# Editing a nanobody against a Chloroflexota histidine kinase domain protein

The target is a signal transduction histidine kinase internal region domain-containing protein from Chloroflexota.

Target sequence: MFRYALAGSERGQVPLEEELSFVDDYLEIEHARFGERLQITRDIDPQALSVPVPSLILQPLVENAVRHSHGEDGRVALDIRVEVVDEGVRITVADQGPGMPPGYRIGDSPGHGLRNVDERLRKTYGRGLEVRVNEPRGTAVIIFISA

Starting nanobody, numbered sequentially along the chain: QVQLQESGGGLVQAGGSLRLSCAASGNVFRILLAGWYRQAPGKERELVASIFKSGSTDYADSVKGRFTISRDNAKNTVYLQMNSLKPEDTAVYYCAALVLYLPDPETLDPAIEMYWGQGTQVTVSS

Computed backbone of the complex, before any changes:
Amino acid sequence: MFRYALAGSERGQVPLEEELSFVDDYLEIEHARFGERLQITRDIDPQALSVPVPSLILQPLVENAVRHSHGEDGRVALDIRVEVVDEGVRITVADQGPGMPPGYRIGDSPGHGLRNVDERLRKTYGRGLEVRVNEPRGTAVIIFISA
Amino acid sequence: QVQLQESGGGLVQAGGSLRLSCAASGNVFRILLAGWYRQAPGKERELVASIFKSGSTDYADSVKGRFTISRDNAKNTVYLQMNSLKPEDTAVYYCAALVLYLPDPETLDPAIEMYWGQGTQVTVSS
Repeated sequence: MFRYALAGSERGQVPLEEELSFVDDYLEIEHARFGERLQITRDIDPQALSVPVPSLILQPLVENAVRHSHGEDGRVALDIRVEVVDEGVRITVADQGPGMPPGYRIGDSPGHGLRNVDERLRKTYGRGLEVRVNEPRGTAVIIFISA
Repeated sequence: QVQLQESGGGLVQAGGSLRLSCAASGNVFRILLAGWYRQAPGKERELVASIFKSGSTDYADSVKGRFTISRDNAKNTVYLQMNSLKPEDTAVYYCAALVLYLPDPETLDPAIEMYWGQGTQVTVSS
């Protein structure tokens, strides 16, 4: 499905600003669904907004976080961070859910979207998703976009 | 369930113009990204033009200056204006769109999926 999405030119990528706008539209609906139980924070370096990224590279991470990171009280806390680093752009989607099992690997995901993103990143940049423990709890999923 | 329906294809003489339309139906909240692809006999499907939610556009080199993609958000419709048509433009043209929609409107559980139309034939005679 995503393999065919608008990938016919050398510009099979979108500015990060467009991808973030897709995420905002998605979260607008989720916020109507969950109300105050959905809390989203953003820390986005504006210098990264024009950086080209593969379309739908960020959206699956956000969908995964919303669907699978419910806390004990049914709350979802989501943090989206975009940082310019020496080697490019680092994008982090972090939640405060139950966290990943010990020894978790992307290939072990029952998911669907995360595996596809990992494969696309490896193909495009030679480097897949990173998954880490978030503090104080939850999961952080990290995308690296090299320049 | 979302469906994309293309229209506006047909037979035209070289130098002529056609306007293709792609209408999205179903519980569509928003078209996030859309494009037109074409496939000539014996060839691979290729991206012709794309348009973002912002209105930004991208075109294949072979159609730049001749084709214009546009959208009408109120009608959930995407258009391809094709001018100065050449026999080499003969192909089946497919609409594709990344759609934010509600599979079950009672649950407000959004989904984002890529959809394709069934295609519309464009034939340019010399």

All structures and changes in binding described here are computed, not measured.

## Serine 56 to glycine, aspartate 109 to glutamate, glutamate 113 to threonine

In this candidate, predicted binding is about as strong as in the starting design, which remains the current lead. In CDR3, Asp109 forms salt bridges with target Arg33 and Arg67 but sits near the target's negative Glu30. Glutamate simply rests against Arg33, so lost attraction and relieved repulsion may cancel. Binder positions 56 and 113 contribute little contact either way.

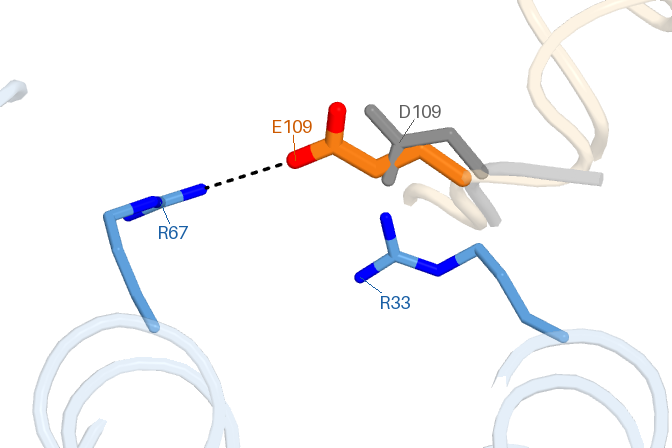
Aspartate 109 to glutamate beside target Arg33 and Arg67, with the old side chain gray, the new orange and target residues blue. In every panel, a dashed line is a polar contact in that particular model; a bond that most other predictions lack is treated as absent in the text.

## Leucine 33 to lysine, glycine 35 to alanine

This CDR1 variant roughly keeps its predicted affinity and is set aside. Leu33 only grazes the target, whereas lysine lies along target Leu6, Ala7 and Phe22, hydrogen-bonds to the Leu6 backbone and pairs with Glu18. Ala35 brushes the same leucine. However, the pose shifts and binder Phe52 and Ser54 lose contacts, perhaps offsetting the gains.

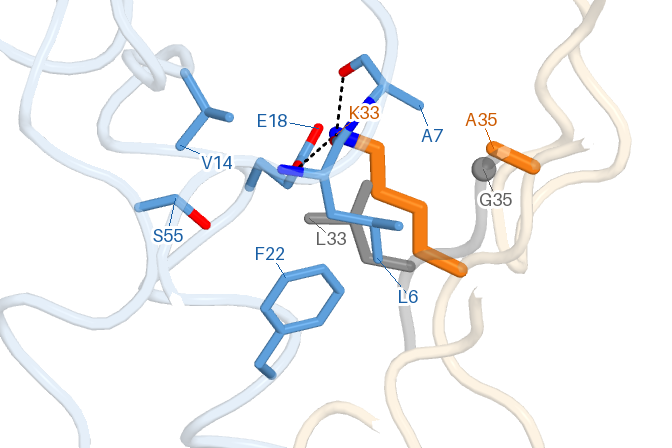
Leucine 33 to lysine and glycine 35 to alanine, with target Leu6, Ala7, Glu18 and Phe22.

## Phenylalanine 52 to leucine, leucine 108 to arginine

Versus the current lead, this candidate is predicted to bind about equally well, and it is not kept. In CDR2, the smaller Leu52 still meets target Glu18 but loses Val14. In CDR3, Arg108 exchanges packing against target Arg33 for a hydrogen bond from its own backbone.

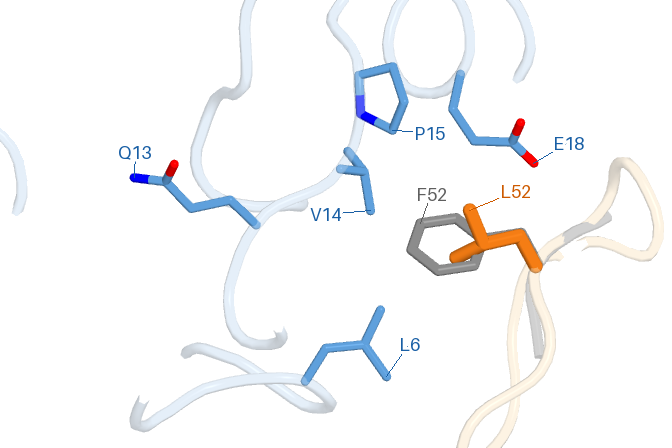
Phenylalanine 52 to leucine, with target Val14 and Glu18.

## Leucine 33 to tryptophan, aspartate 58 to methionine, leucine 100 to phenylalanine

Introduce these edits and you get a steep decline in predicted binding. No reliable pose emerges, so we have only the old contacts. Binder Leu33 and Asp58 touch lightly, while Leu100 nestles against Asp25, Tyr26 and Ile29 on a target helix. A ring may not fit there, though the bulky tryptophan could also be responsible.

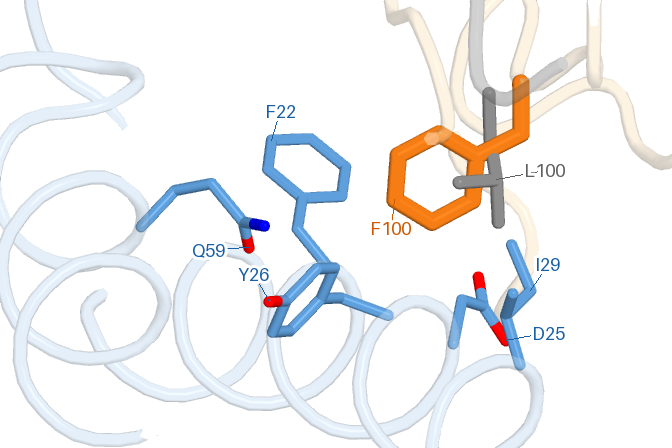
Leucine 100 to phenylalanine, with target Asp25, Tyr26 and Ile29.

## Lysine 53 to leucine, leucine 100 to tyrosine, aspartate 109 to glycine

Following these edits, the nanobody is expected to bind far more weakly, and it cannot be placed with confidence. Leucine cannot reproduce Lys53's hydrogen bonds to target Ser21 or its salt bridge to Asp25. Glycine removes Asp109's charge, and position 100 again receives a ring. Any of these could contribute.

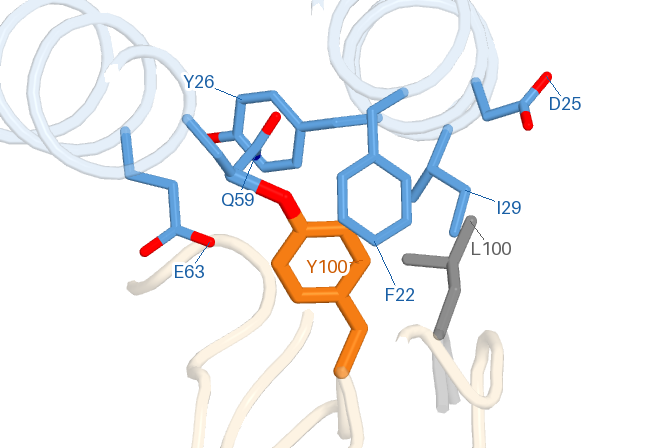
Leucine 100 to tyrosine, with target Asp25, Tyr26 and Ile29.

## Serine 54 to tyrosine, aspartate 109 to glutamate, glutamate 113 to tryptophan

For this mutant, modelled binding is greatly diminished, with no dependable pose. Binder Ser54 normally hydrogen-bonds to target Glu18, while binder Glu113 has no stable partner. Since Glu109 is tolerated in the first candidate, the large aromatics are the likelier culprits.

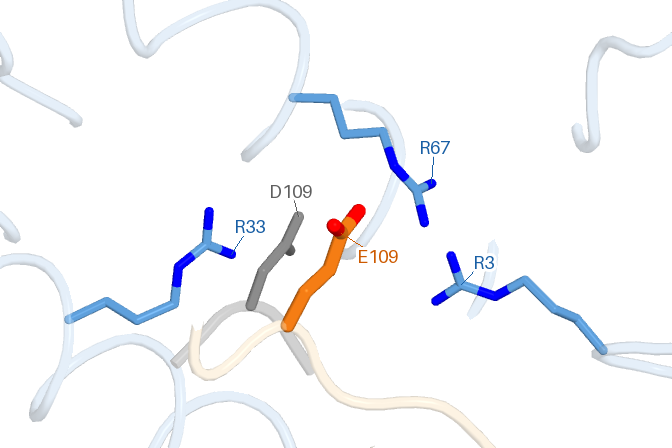
Aspartate 109 to glutamate, with target Arg3, Arg33 and Arg67.

## Phenylalanine 29 to tyrosine, methionine 114 to glutamate

In this variant, the predicted bond with the target is stronger, and it becomes the current lead. In CDR1, Tyr29 keeps its ring against target Ile29 and adds a hydrogen bond to Glu28, as its hydroxyl allows. In CDR3, Met114's packing against target Met1 and Ala5 gives way to glancing contacts with Phe2, Arg3 and Tyr4. Either edit could supply the gain.

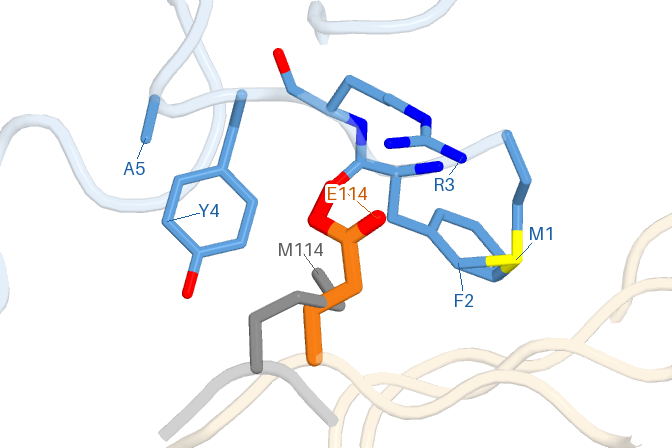
Methionine 114 to glutamate, with target Met1 through Ala5.

## Lysine 53 to arginine, glutamate 114 to methionine

This candidate holds about the same computed affinity and is not adopted. Arg53 preserves the salt bridge to target Asp25 but gives up lysine's hydrogen bonds to Ser21, suggesting that the charge matters more. Binder position 114 only skims the target with either side chain.

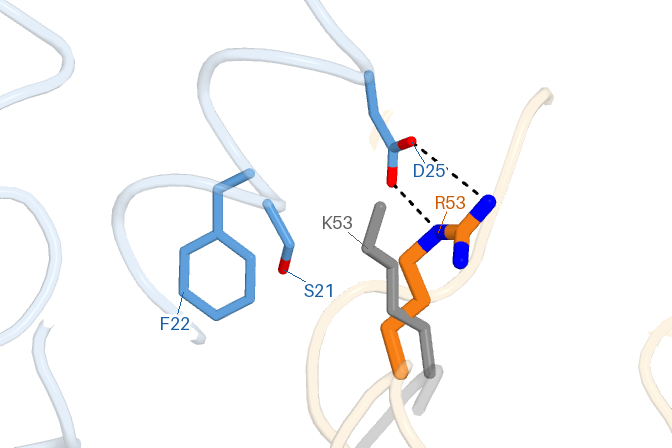
Lysine 53 to arginine, with target Ser21, Phe22 and Asp25.

## Tyrosine 29 to arginine, leucine 98 to serine

Against the current lead, this pair binds about equally well in the prediction, so the lead stands. Arg29 stays against target Ile29 but loses the bond to Glu28. In CDR3, Ser98 surrenders most of leucine's contact with target Tyr4, Phe22 and Leu56. New backbone hydrogen bonds from binder Lys53 and Ser54 to target Glu18 may compensate.

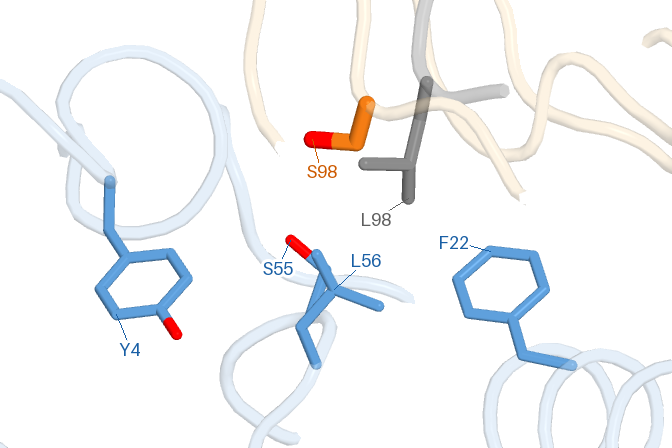
Leucine 98 to serine, with target Tyr4, Phe22 and Leu56.

## Glycine 35 to leucine, leucine 100 to tyrosine, proline 110 to arginine

Make these edits and predicted binding falls sharply, leaving no trustworthy pose. Binder Leu100 and Pro110 together cover target Tyr26 and Ile29, and a bulky ring with a long charged chain plausibly spoils that fit. Gly35 has no lasting target contact, but leucine there might crowd the nanobody itself.

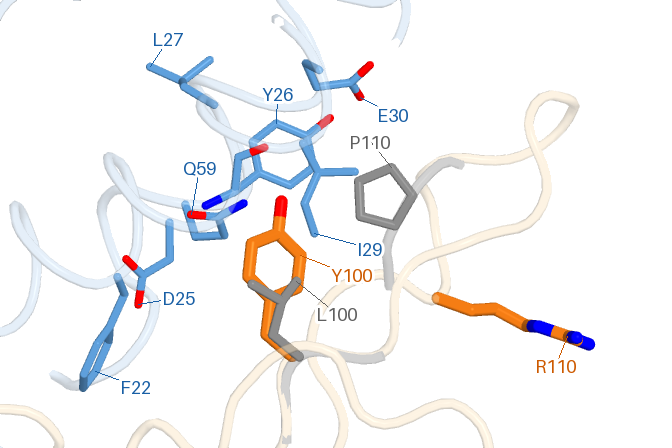
Proline 110 to arginine and leucine 100 to tyrosine, laid onto the earlier design's pose beside target Asp25, Tyr26, Ile29 and Glu30.

## Leucine 32 to isoleucine, glutamate 114 to lysine

After these edits, the binder is predicted to hold the target much more weakly. In CDR1, Ile32 retains target Phe22 but loses Asp25. Lys114 settles against target Leu6, and the pose moves. The altered branching or the charge reversal near target Arg3 could be at fault.

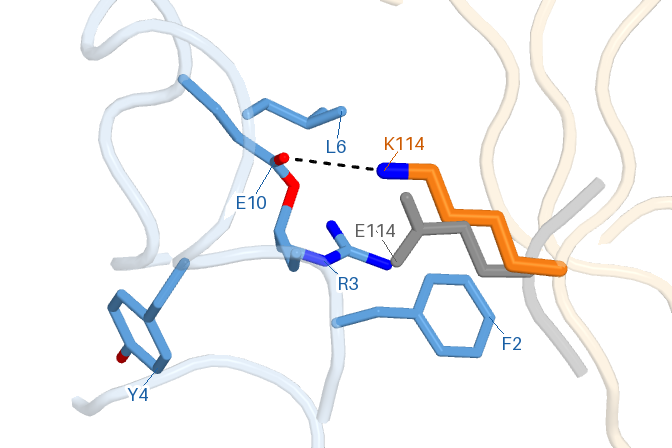
Glutamate 114 to lysine, with target Arg3, Tyr4 and Leu6.

## Lysine 53 to arginine, leucine 98 to isoleucine, aspartate 109 to glutamate

In this mutant, predicted binding is enhanced, and these edits join Tyr29 and Glu114 in the current lead. Arg53 keeps the salt bridge to target Asp25, lies across Ser21 and Phe22, and bonds to Glu18 through its own backbone. Ile98 trades target Phe22 for Leu6, staying on hydrophobic ground. Glu109 loses the salt bridge to target Arg33 but escapes the like charge of Glu30.

Elsewhere, binder Asp58 meets target Arg11, and binder Ala96 meets target Leu6. Arg53 and Glu109 each appear in earlier neutral candidates, so the gain may depend on Ile98 or on the combination.

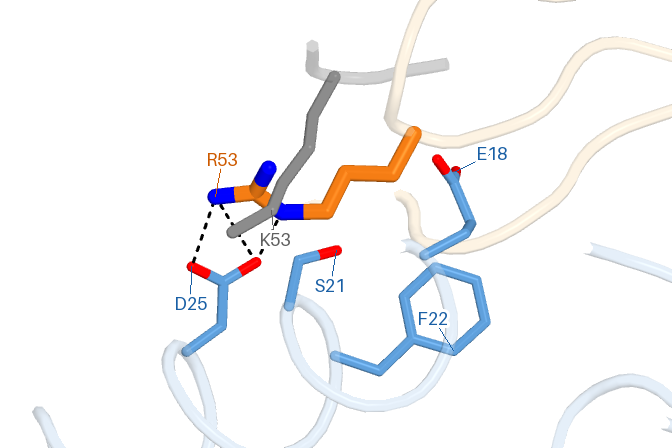
Lysine 53 to arginine, with target Glu18, Ser21, Phe22 and Asp25.

## Phenylalanine 52 to tryptophan, glutamate 114 to methionine

In this variant, the modelled bond is far weaker than in the current lead. Trp52 touches more of the target, adding Phe22 and Ser55, but binder Arg53 and Asp58 lose contacts. Glu114 now hydrogen-bonds to the backbone of target Ala5 and Leu6 in the lead, and methionine forfeits this. That may make the reversion costlier than before, although the tryptophan could share the blame.

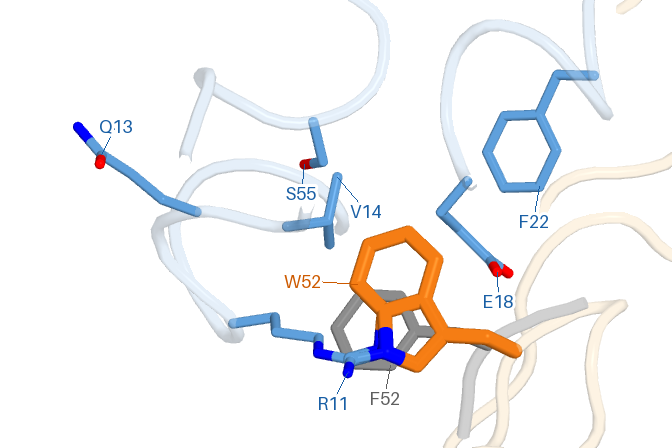
Phenylalanine 52 to tryptophan, with target Val14, Glu18, Phe22 and Ser55.

## Serine 54 to tyrosine, isoleucine 98 to leucine, proline 110 to glycine

This candidate loses a great deal of predicted affinity. Gly110 abandons proline's contacts with target Tyr26, Ile29 and Glu30, and probably loosens CDR3. Tyr54 hydrogen-bonds to target Asp25 instead of Glu18, the pose shifts, and binder Arg53 loses contacts. Leu98 regains the partners it has in the previous lead, making it the least likely cause.

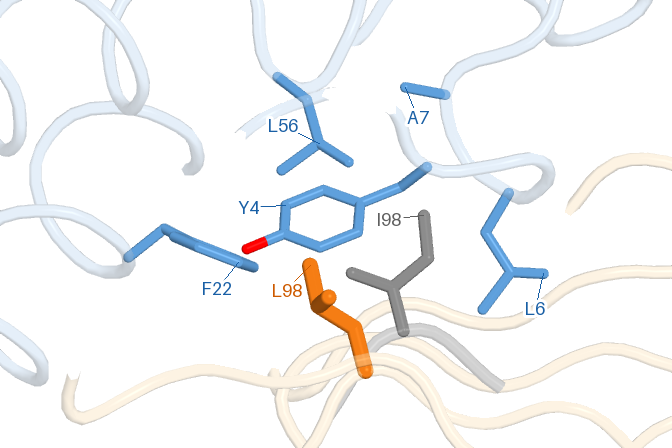
Isoleucine 98 to leucine, with target Tyr4, Leu6, Phe22 and Leu56.

## Valine 99 to isoleucine, threonine 107 to aspartate, alanine 111 to serine

Versus the current lead, this CDR3 variant is predicted to bind worse. Positions 99 and 111 have no persistent target contact before or after, and 107 only brushes target Arg33. The contacts do not explain the decline.

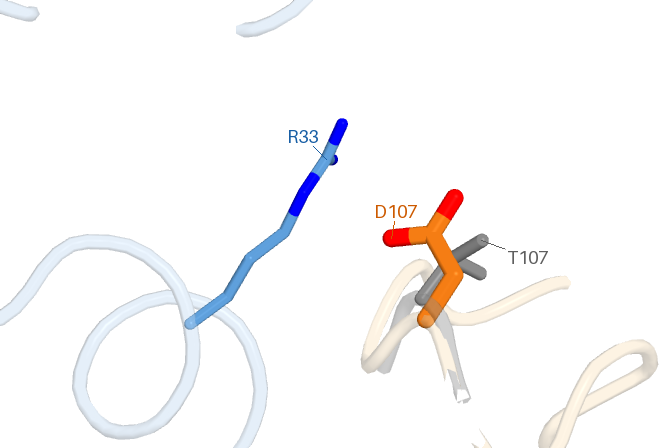
Threonine 107 to aspartate, with target Arg33.

## Threonine 107 to aspartate, glutamate 114 to methionine

Introduce this pair and the result is a decline in computed binding. Asp107 drifts from target Arg33, while Met114 touches target Leu6 without glutamate's hydrogen bonds to the backbone. The pose shifts and binder Arg53 again loses contacts. The missing bonds are a plausible cause, but Asp107 also features in the preceding decline.

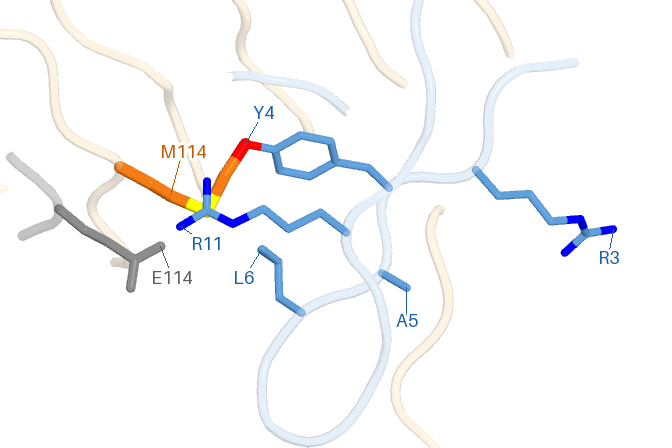
Glutamate 114 to methionine, with target Tyr4, Ala5 and Leu6.

## The final design

The best design carries phenylalanine 29 to tyrosine, lysine 53 to arginine, leucine 98 to isoleucine, aspartate 109 to glutamate and methionine 114 to glutamate. It is predicted to bind far better than the start, with moderate confidence in the modelled interface.

Final sequence: QVQLQESGGGLVQAGGSLRLSCAASGNVYRILLAGWYRQAPGKERELVASIFRSGSTDYADSVKGRFTISRDNAKNTVYLQMNSLKPEDTAVYYCAAIVLYLPDPETLEPAIEEYWGQGTQVTVSS

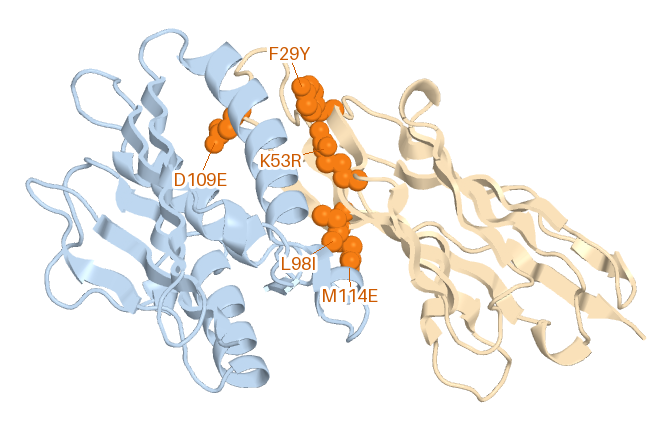
The final complex, with the target pale blue, the binder pale orange and side chains that differ from the start as orange spheres.

## What this target wants from a binder

The predictions favor compact nonpolar side chains, Leu100 and Pro110, against target Tyr26 and Ile29. Along the same helical stretch, they favor polar partners for the target's acids: positive Arg30 and Arg53 for Asp25, small Ser54 for Glu18, and Tyr29 for Glu28, though that last bond appears dispensable. Binder Leu32 and Phe52 cover target Phe22 and Val14 respectively.

Near the target's N-terminus, the favored combination puts hydrophobic Ile98 against Tyr4 and Leu6, with Glu114 accepting hydrogen bonds from the target backbone. Binder positions 29, 98 and 109 tolerate some variety.

The predictions argue against aromatics at binder positions 54 and 100, tryptophan at 52, aspartate at 107, lysine at 114 and replacing Pro110. Each warning comes from combined edits, so it identifies a suspect rather than an isolated cause.